The target was a DUF1876 domain-containing protein from Catenulisporales.

Target sequence: MDLNVKRWRANVFLFEEDGETAATAVLETGANTIHGVGSAKRNPADFDVEGIGDELAAGRALIALGRRLLGITEEDIAQVEGHPVHVSE

Starting nanobody, numbered sequentially along the chain: EVQVVESGGGLVQPGGSLRLSCAASGFSLASDLLYLGWYRQAPGNQHERVAIIIADDRTMYPDSVKGRFTISRDNAKNTGYLQMNSLKSEDTAVYYCAAMSVHNPDKEYWGQGTQVTVSS

All structures and outcomes were computed, so each change in binding is a prediction rather than a measurement.

## Candidate 1: Ile52Met

Ile52Met altered a residue in the binder's CDR2 loop that rested against target Phe15. The candidate ranked better than the start and became the reference. Methionine kept that contact, while binder Val102 lost target Thr33. The flexible, unbranched chain may have fitted the aromatic ring more comfortably.

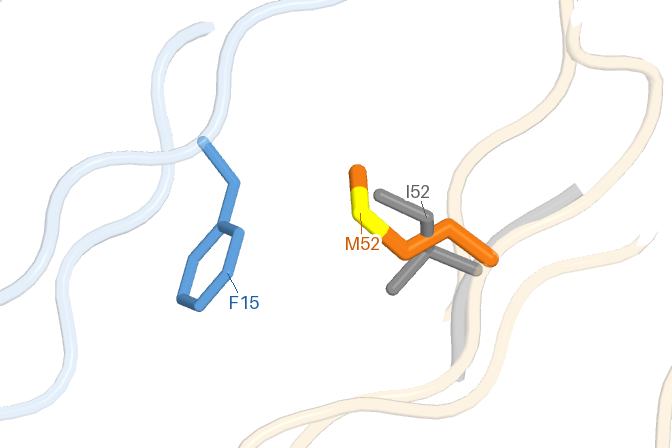
Ile52Met beside target Phe15, with the old side chain gray, the new one orange and the target residue blue. In every panel, a dashed line is a polar contact in that particular model; the text goes by what most predictions agree on, which may be fewer bonds.

## Candidate 2: Ala55Leu and Arg58Tyr

In CDR2, Ala55Leu replaced a residue touching target His35, and Arg58Tyr one that met target Val37 and hydrogen-bonded to Ser39. Predicted binding was much stronger, and both substitutions were carried forward. Leucine additionally reached target Thr24. Tyrosine lay across target Glu20, Ala22, Val37 and Ser39, hydrogen-bonding to Glu20 and Ser39. A ring bearing a hydroxyl plausibly suited this partly nonpolar, partly polar surface.

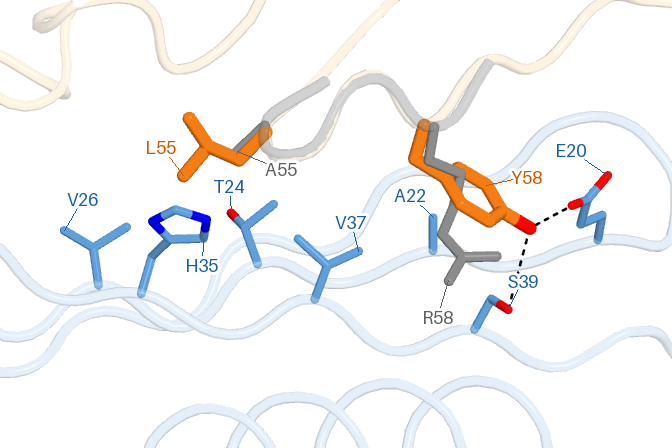
Ala55Leu and Arg58Tyr with target Glu20, Ala22, Thr24, His35, Val37 and Ser39.

## Candidate 3: Ser28Thr and Leu55Ala

Ser28Thr changed a CDR1 residue without a persistent target partner, while Leu55Ala removed the leucine touching target Thr24 and His35. The ranking was essentially unchanged, and the reference stood. Thr28 remained unengaged, and Ala55 kept only His35. Leucine thus seemed dispensable, pointing to Tyr58 as the main source of the preceding gain.

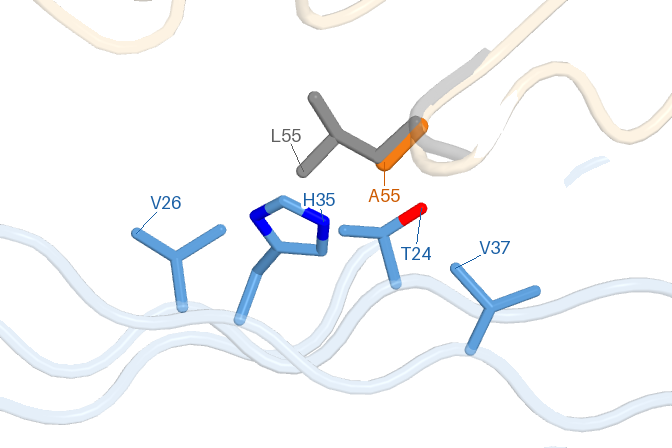
Leu55Ala near target Thr24 and His35.

## Candidate 4: Leu55Arg and Tyr58Ser

Leu55Arg replaced the same leucine, and Tyr58Ser removed the ring covering target Glu20, Ala22, Val37 and Ser39. By the model, this candidate was far less likely to bind. It could not be placed reliably on the target. Serine was probably too small to replace the ring, although arginine may have contributed.

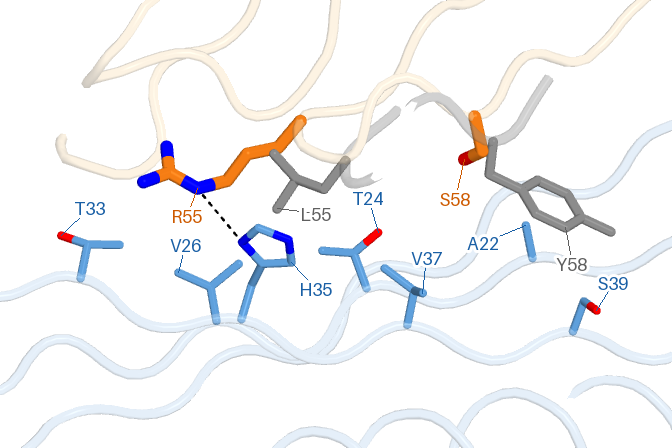
Leu55Arg and Tyr58Ser with target Ala22, Thr24, His35 and Ser39.

## Candidate 5: Ile54Lys

Ile54Lys put a charge where a CDR2 isoleucine had touched target Phe15 and Thr24. Predicted binding was weaker. Lysine retained Phe15 and hydrogen-bonded to target Thr24 and the Ala23 backbone, but binder Asp56 lost its links to target His35 and Arg68. The new bonds apparently did not repay that loss.

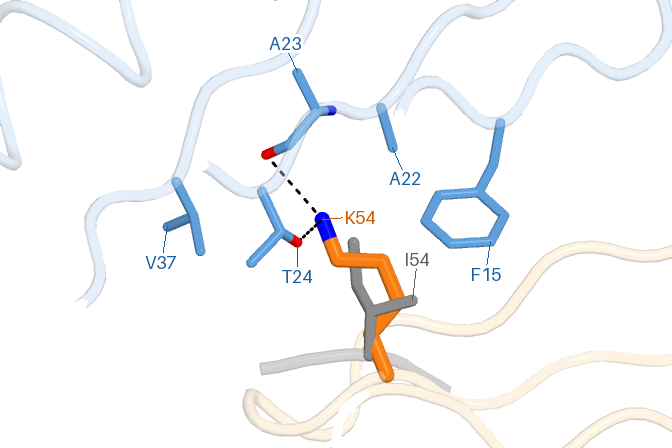
Ile54Lys among target Phe15, Ala23 and Thr24.

## Candidate 6: Met60Arg and Val102Ser

Met60Arg altered a CDR2 residue lying against target Phe15, Glu17, Glu20 and Ala22, and Val102Ser a CDR3 residue grazing target Val26, Glu28 and Thr33. The pair ranked far worse. No dependable binding geometry emerged, perhaps because both substitutions removed nonpolar surface.

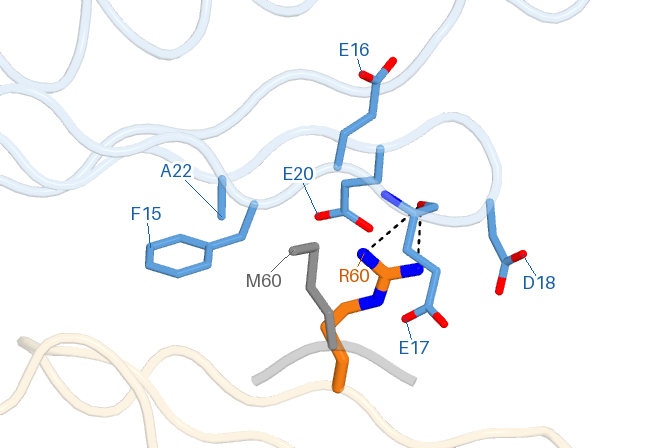
Met60Arg with target Phe15, Glu17, Glu20 and Ala22.

## Candidate 7: Leu55Lys and Val102Ile

Leu55Lys exchanged the leucine on target Thr24 and His35, while Val102Ile enlarged the lightly engaged CDR3 valine. The combination was computed to be favorable and became the reference. Lysine kept both partners, isoleucine only brushed target Val26 and Thr33, and binder Leu34 gained target Phe15. These small shifts did not clearly explain the gain or assign it to either substitution.

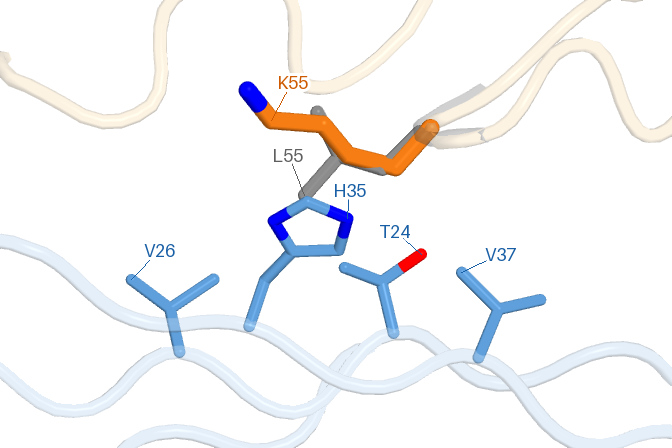
Leu55Lys beside target Thr24 and His35.

## Candidate 8: Met52Val and Asp56Thr

Met52Val shortened a side chain touching target Phe15. Asp56Thr removed a CDR2 aspartate that contacted target Val37, hydrogen-bonded to His35 and formed a salt bridge with Arg68. Predicted binding was much weaker, and the model found no convincing arrangement of the complex. Lost charge pairing and valine's shorter reach were both plausible causes.

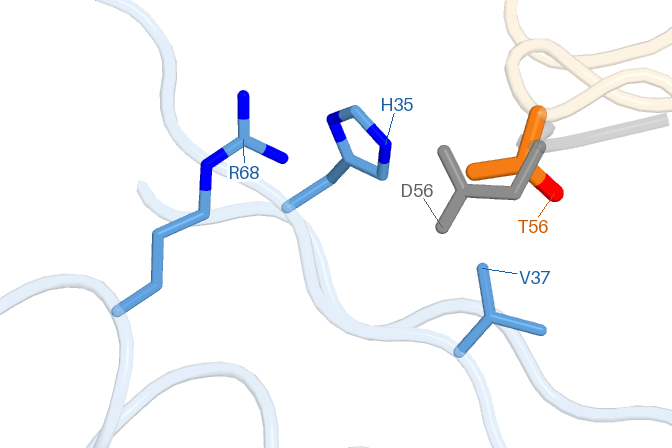
Asp56Thr with target His35, Val37 and Arg68.

## Candidate 9: Leu34Met and Tyr58Lys

Leu34Met changed a CDR1 residue touching target Phe13 and Phe15, and Tyr58Lys removed the tyrosine bonded to target Glu20 and Ser39. The candidate ranked far below the reference, and its placement was uncertain. Lysine probably could not reproduce the ring's broad contact, although its effect was not separated from methionine's.

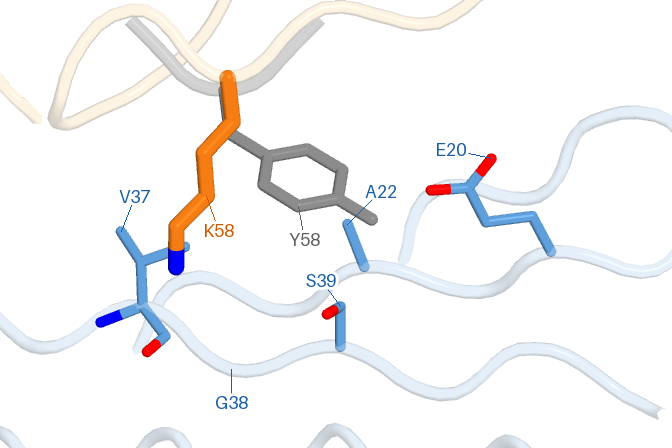
Tyr58Lys, overlaid on the reference pose, near target Glu20, Ala22, Val37 and Ser39.

## Candidate 10: Tyr35Asp and Tyr58Arg

Tyr35Asp removed a CDR1 ring from target Phe15, while Tyr58Arg removed the one over target Ala22 and Val37. Together they were computed to be highly unfavorable. No trustworthy contacts could be assigned, but charges likely made poor replacements for aromatic rings against these nonpolar residues.

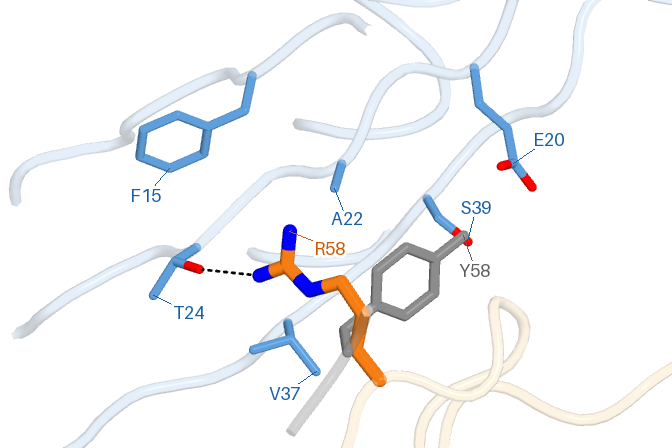
Tyr58Arg with target Glu20, Ala22, Val37 and Ser39.

## Candidate 11: Met60Arg

Met60Arg, now alone, replaced the methionine against target Phe15, Glu17, Glu20 and Ala22. Predicted binding weakened sharply. Arginine formed salt bridges with target Asp18 and Glu20 and bonded to the Glu17 backbone, but left Phe15 and Ala22. Binder Met52 also lost Phe15, and binder Arg49 and Tyr58 lost hydrogen bonds. Nonpolar packing appeared to matter more here than complementary charge.

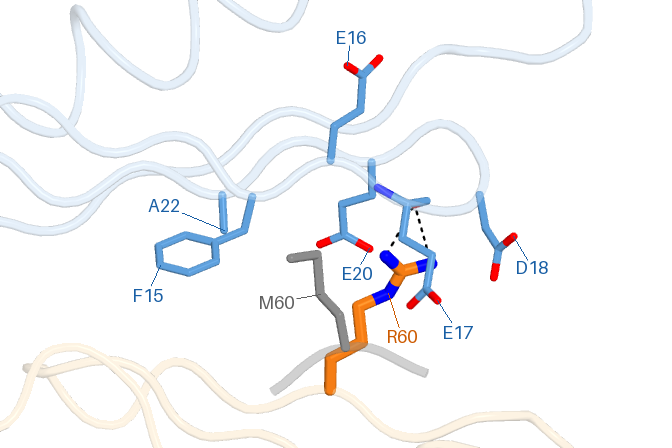
Met60Arg among target Phe15, Glu17, Asp18 and Glu20.

## Candidate 12: Ile54Thr and Met60Phe

Ile54Thr and Met60Phe both altered residues touching target Phe15. The model judged this candidate far less likely to bind and gave it no reliable orientation. Threonine may have offered too little nonpolar surface, or the rigid phenylalanine may have fitted poorly.

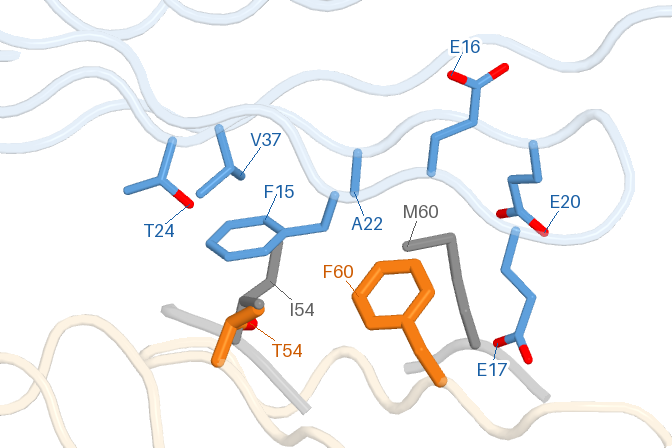
Ile54Thr and Met60Phe around target Phe15, Glu17 and Ala22.

## Candidate 13: Ile54Leu and Asp56Ala

Ile54Leu reshaped a side chain on target Phe15, and Asp56Ala removed the carboxylate engaging target His35 and Arg68. The ranking was much worse. Leucine still met Phe15, but alanine retained only target Val37, and binder Lys55 lost target Thr24. The missing aspartate interactions were the likelier cause, though this was not isolated.

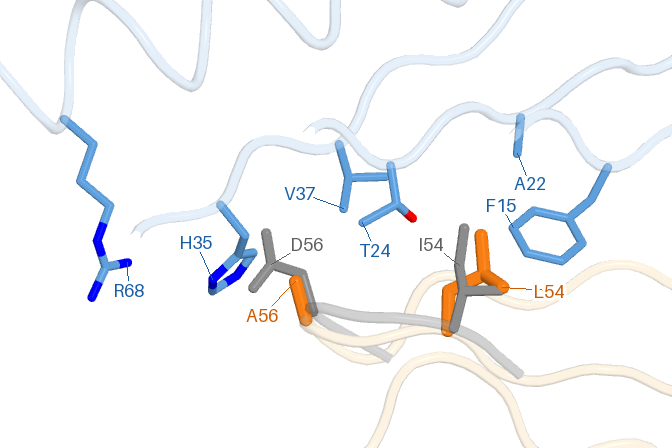
Ile54Leu and Asp56Ala with target Phe15, His35, Val37 and Arg68.

## Candidate 14: Lys55Ala and Tyr58Arg

Lys55Ala trimmed the residue on target Thr24 and His35, while Tyr58Arg replaced the ring bonded to target Glu20 and Ser39. Binding was predicted to be far weaker. Alanine merely skimmed the surface, arginine kept only the Ser39 hydrogen bond, and binder Asp56 lost its salt bridge to target Arg68. Packing along CDR2 seemed to have loosened.

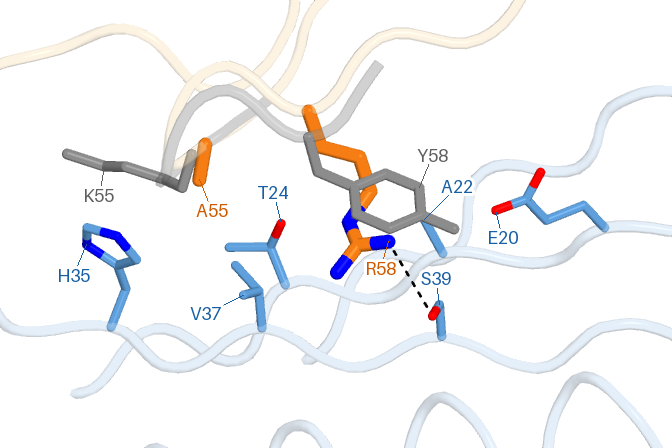
Lys55Ala and Tyr58Arg with target Glu20, Thr24, His35 and Ser39.

## Candidate 15: Tyr61Arg and Pro105Leu

Tyr61Arg changed a CDR2 residue grazing target Glu17, and Pro105Leu a CDR3 residue resting on target Phe13. This candidate ranked worse. Arginine remained peripheral, and leucine added target Asn11. Despite some gains elsewhere, binder Leu34, Lys55 and Tyr58 lost interactions with target Phe15, Thr24 and Ser39, respectively. Losing proline's rigidity may have shifted the binder's seating.

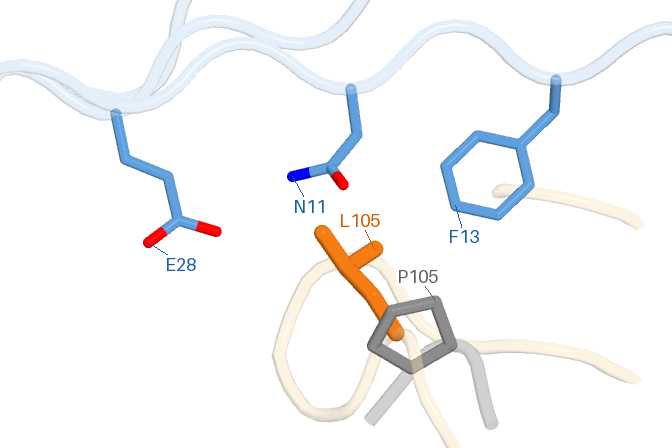
Pro105Leu near target Asn11 and Phe13.

## Candidate 16: Tyr35Gln and Asp56Met

Tyr35Gln replaced a ring touching target Phe15, and Asp56Met the aspartate bonded to target His35 and Arg68. The computed effect was strongly unfavorable. Glutamine still touched Phe15, and methionine met target His35 and Val37 without the hydrogen bond or salt bridge. Contact alone apparently could not replace the charge, the aromatic ring, or both.

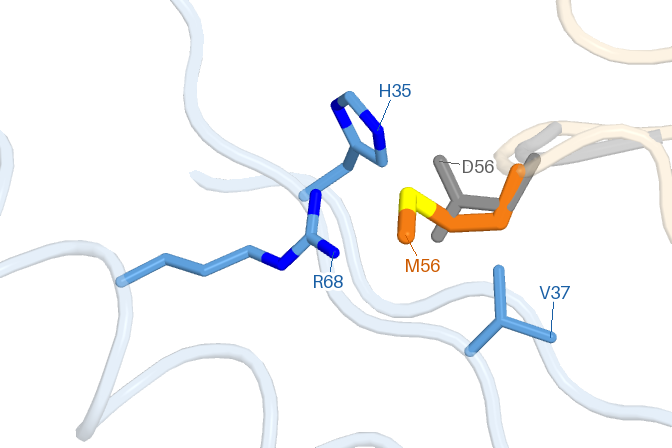
Asp56Met beside target His35, Val37 and Arg68.

## Candidate 17: Tyr58Arg

Tyr58Arg alone removed the tyrosine spanning target Glu20, Ala22, Val37 and Ser39. The candidate ranked far worse and could not be positioned with confidence. This isolated the tyrosine's importance, which probably lay in combining flat packing with hydrogen bonding.

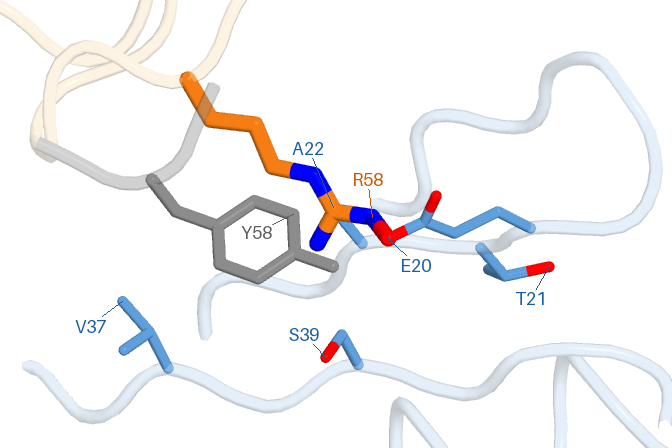
Tyr58Arg near target Glu20, Ala22, Val37 and Ser39.

## Candidate 18: Lys55Ala and Met60Phe

Lys55Ala shortened the residue on target Thr24 and His35, and Met60Phe replaced the methionine against target Phe15, Glu17, Glu20 and Ala22. Predicted binding was much weaker. Alanine kept only His35. Phenylalanine retained methionine's partners, but binder Arg49 lost its bond to the target Glu16 backbone, and binder Pro62 left Glu17. Since Ala55 had been tolerated earlier, the bulky ring was the likelier cause.

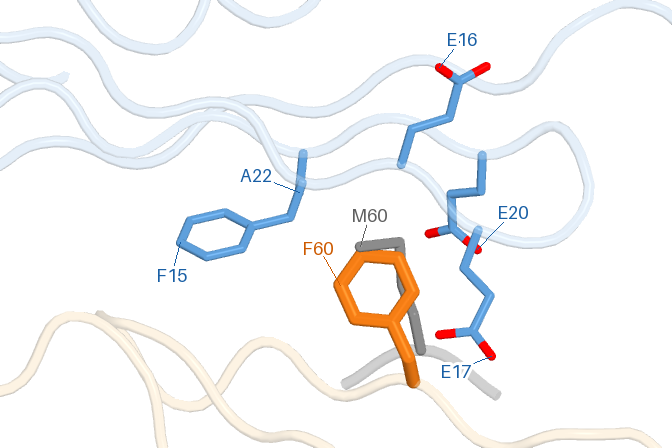
Met60Phe among target Phe15, Glu16, Glu17, Glu20 and Ala22.

## The best design and the target's preferences

Candidate 7 was best overall, carrying Ile52Met, Ala55Lys, Arg58Tyr and Val102Ile relative to the start. It ranked far better than that design, and its interface was predicted with moderate confidence.

Final sequence: EVQVVESGGGLVQPGGSLRLSCAASGFSLASDLLYLGWYRQAPGNQHERVAMIIKDDYTMYPDSVKGRFTISRDNAKNTGYLQMNSLKSEDTAVYYCAAMSIHNPDKEYWGQGTQVTVSS

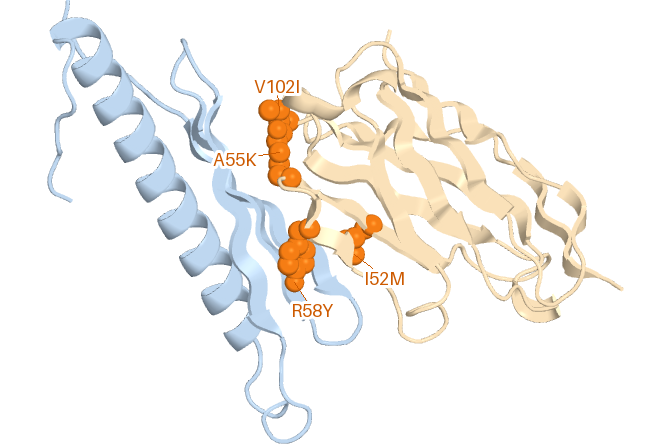
The final complex, with the target pale blue, the binder pale orange and side chains differing from the start as orange spheres.

The predictions favored a binder whose CDR2 covered the target's strands. The clearest preferences were for tyrosine at binder position 58, packing while bonding to target Glu20 and Ser39, and for flexible, nonpolar methionines at 52 and 60. These methionines surrounded target Phe15 together with binder Leu34, Tyr35 and Ile54. Aspartate at 56, paired with target His35 and Arg68, also appeared important, though it was only replaced alongside other substitutions. At the margins, framework Arg49 paired with target Glu17, and binder Pro105 rested on target Phe13. Position 55 was more permissive, accommodating alanine, leucine or lysine.

The predictions argued against removing the ring at 58, neutralizing 56, adding a rigid ring at 60, or placing positive charge at 54 or 60, even where that charge created new polar bonds.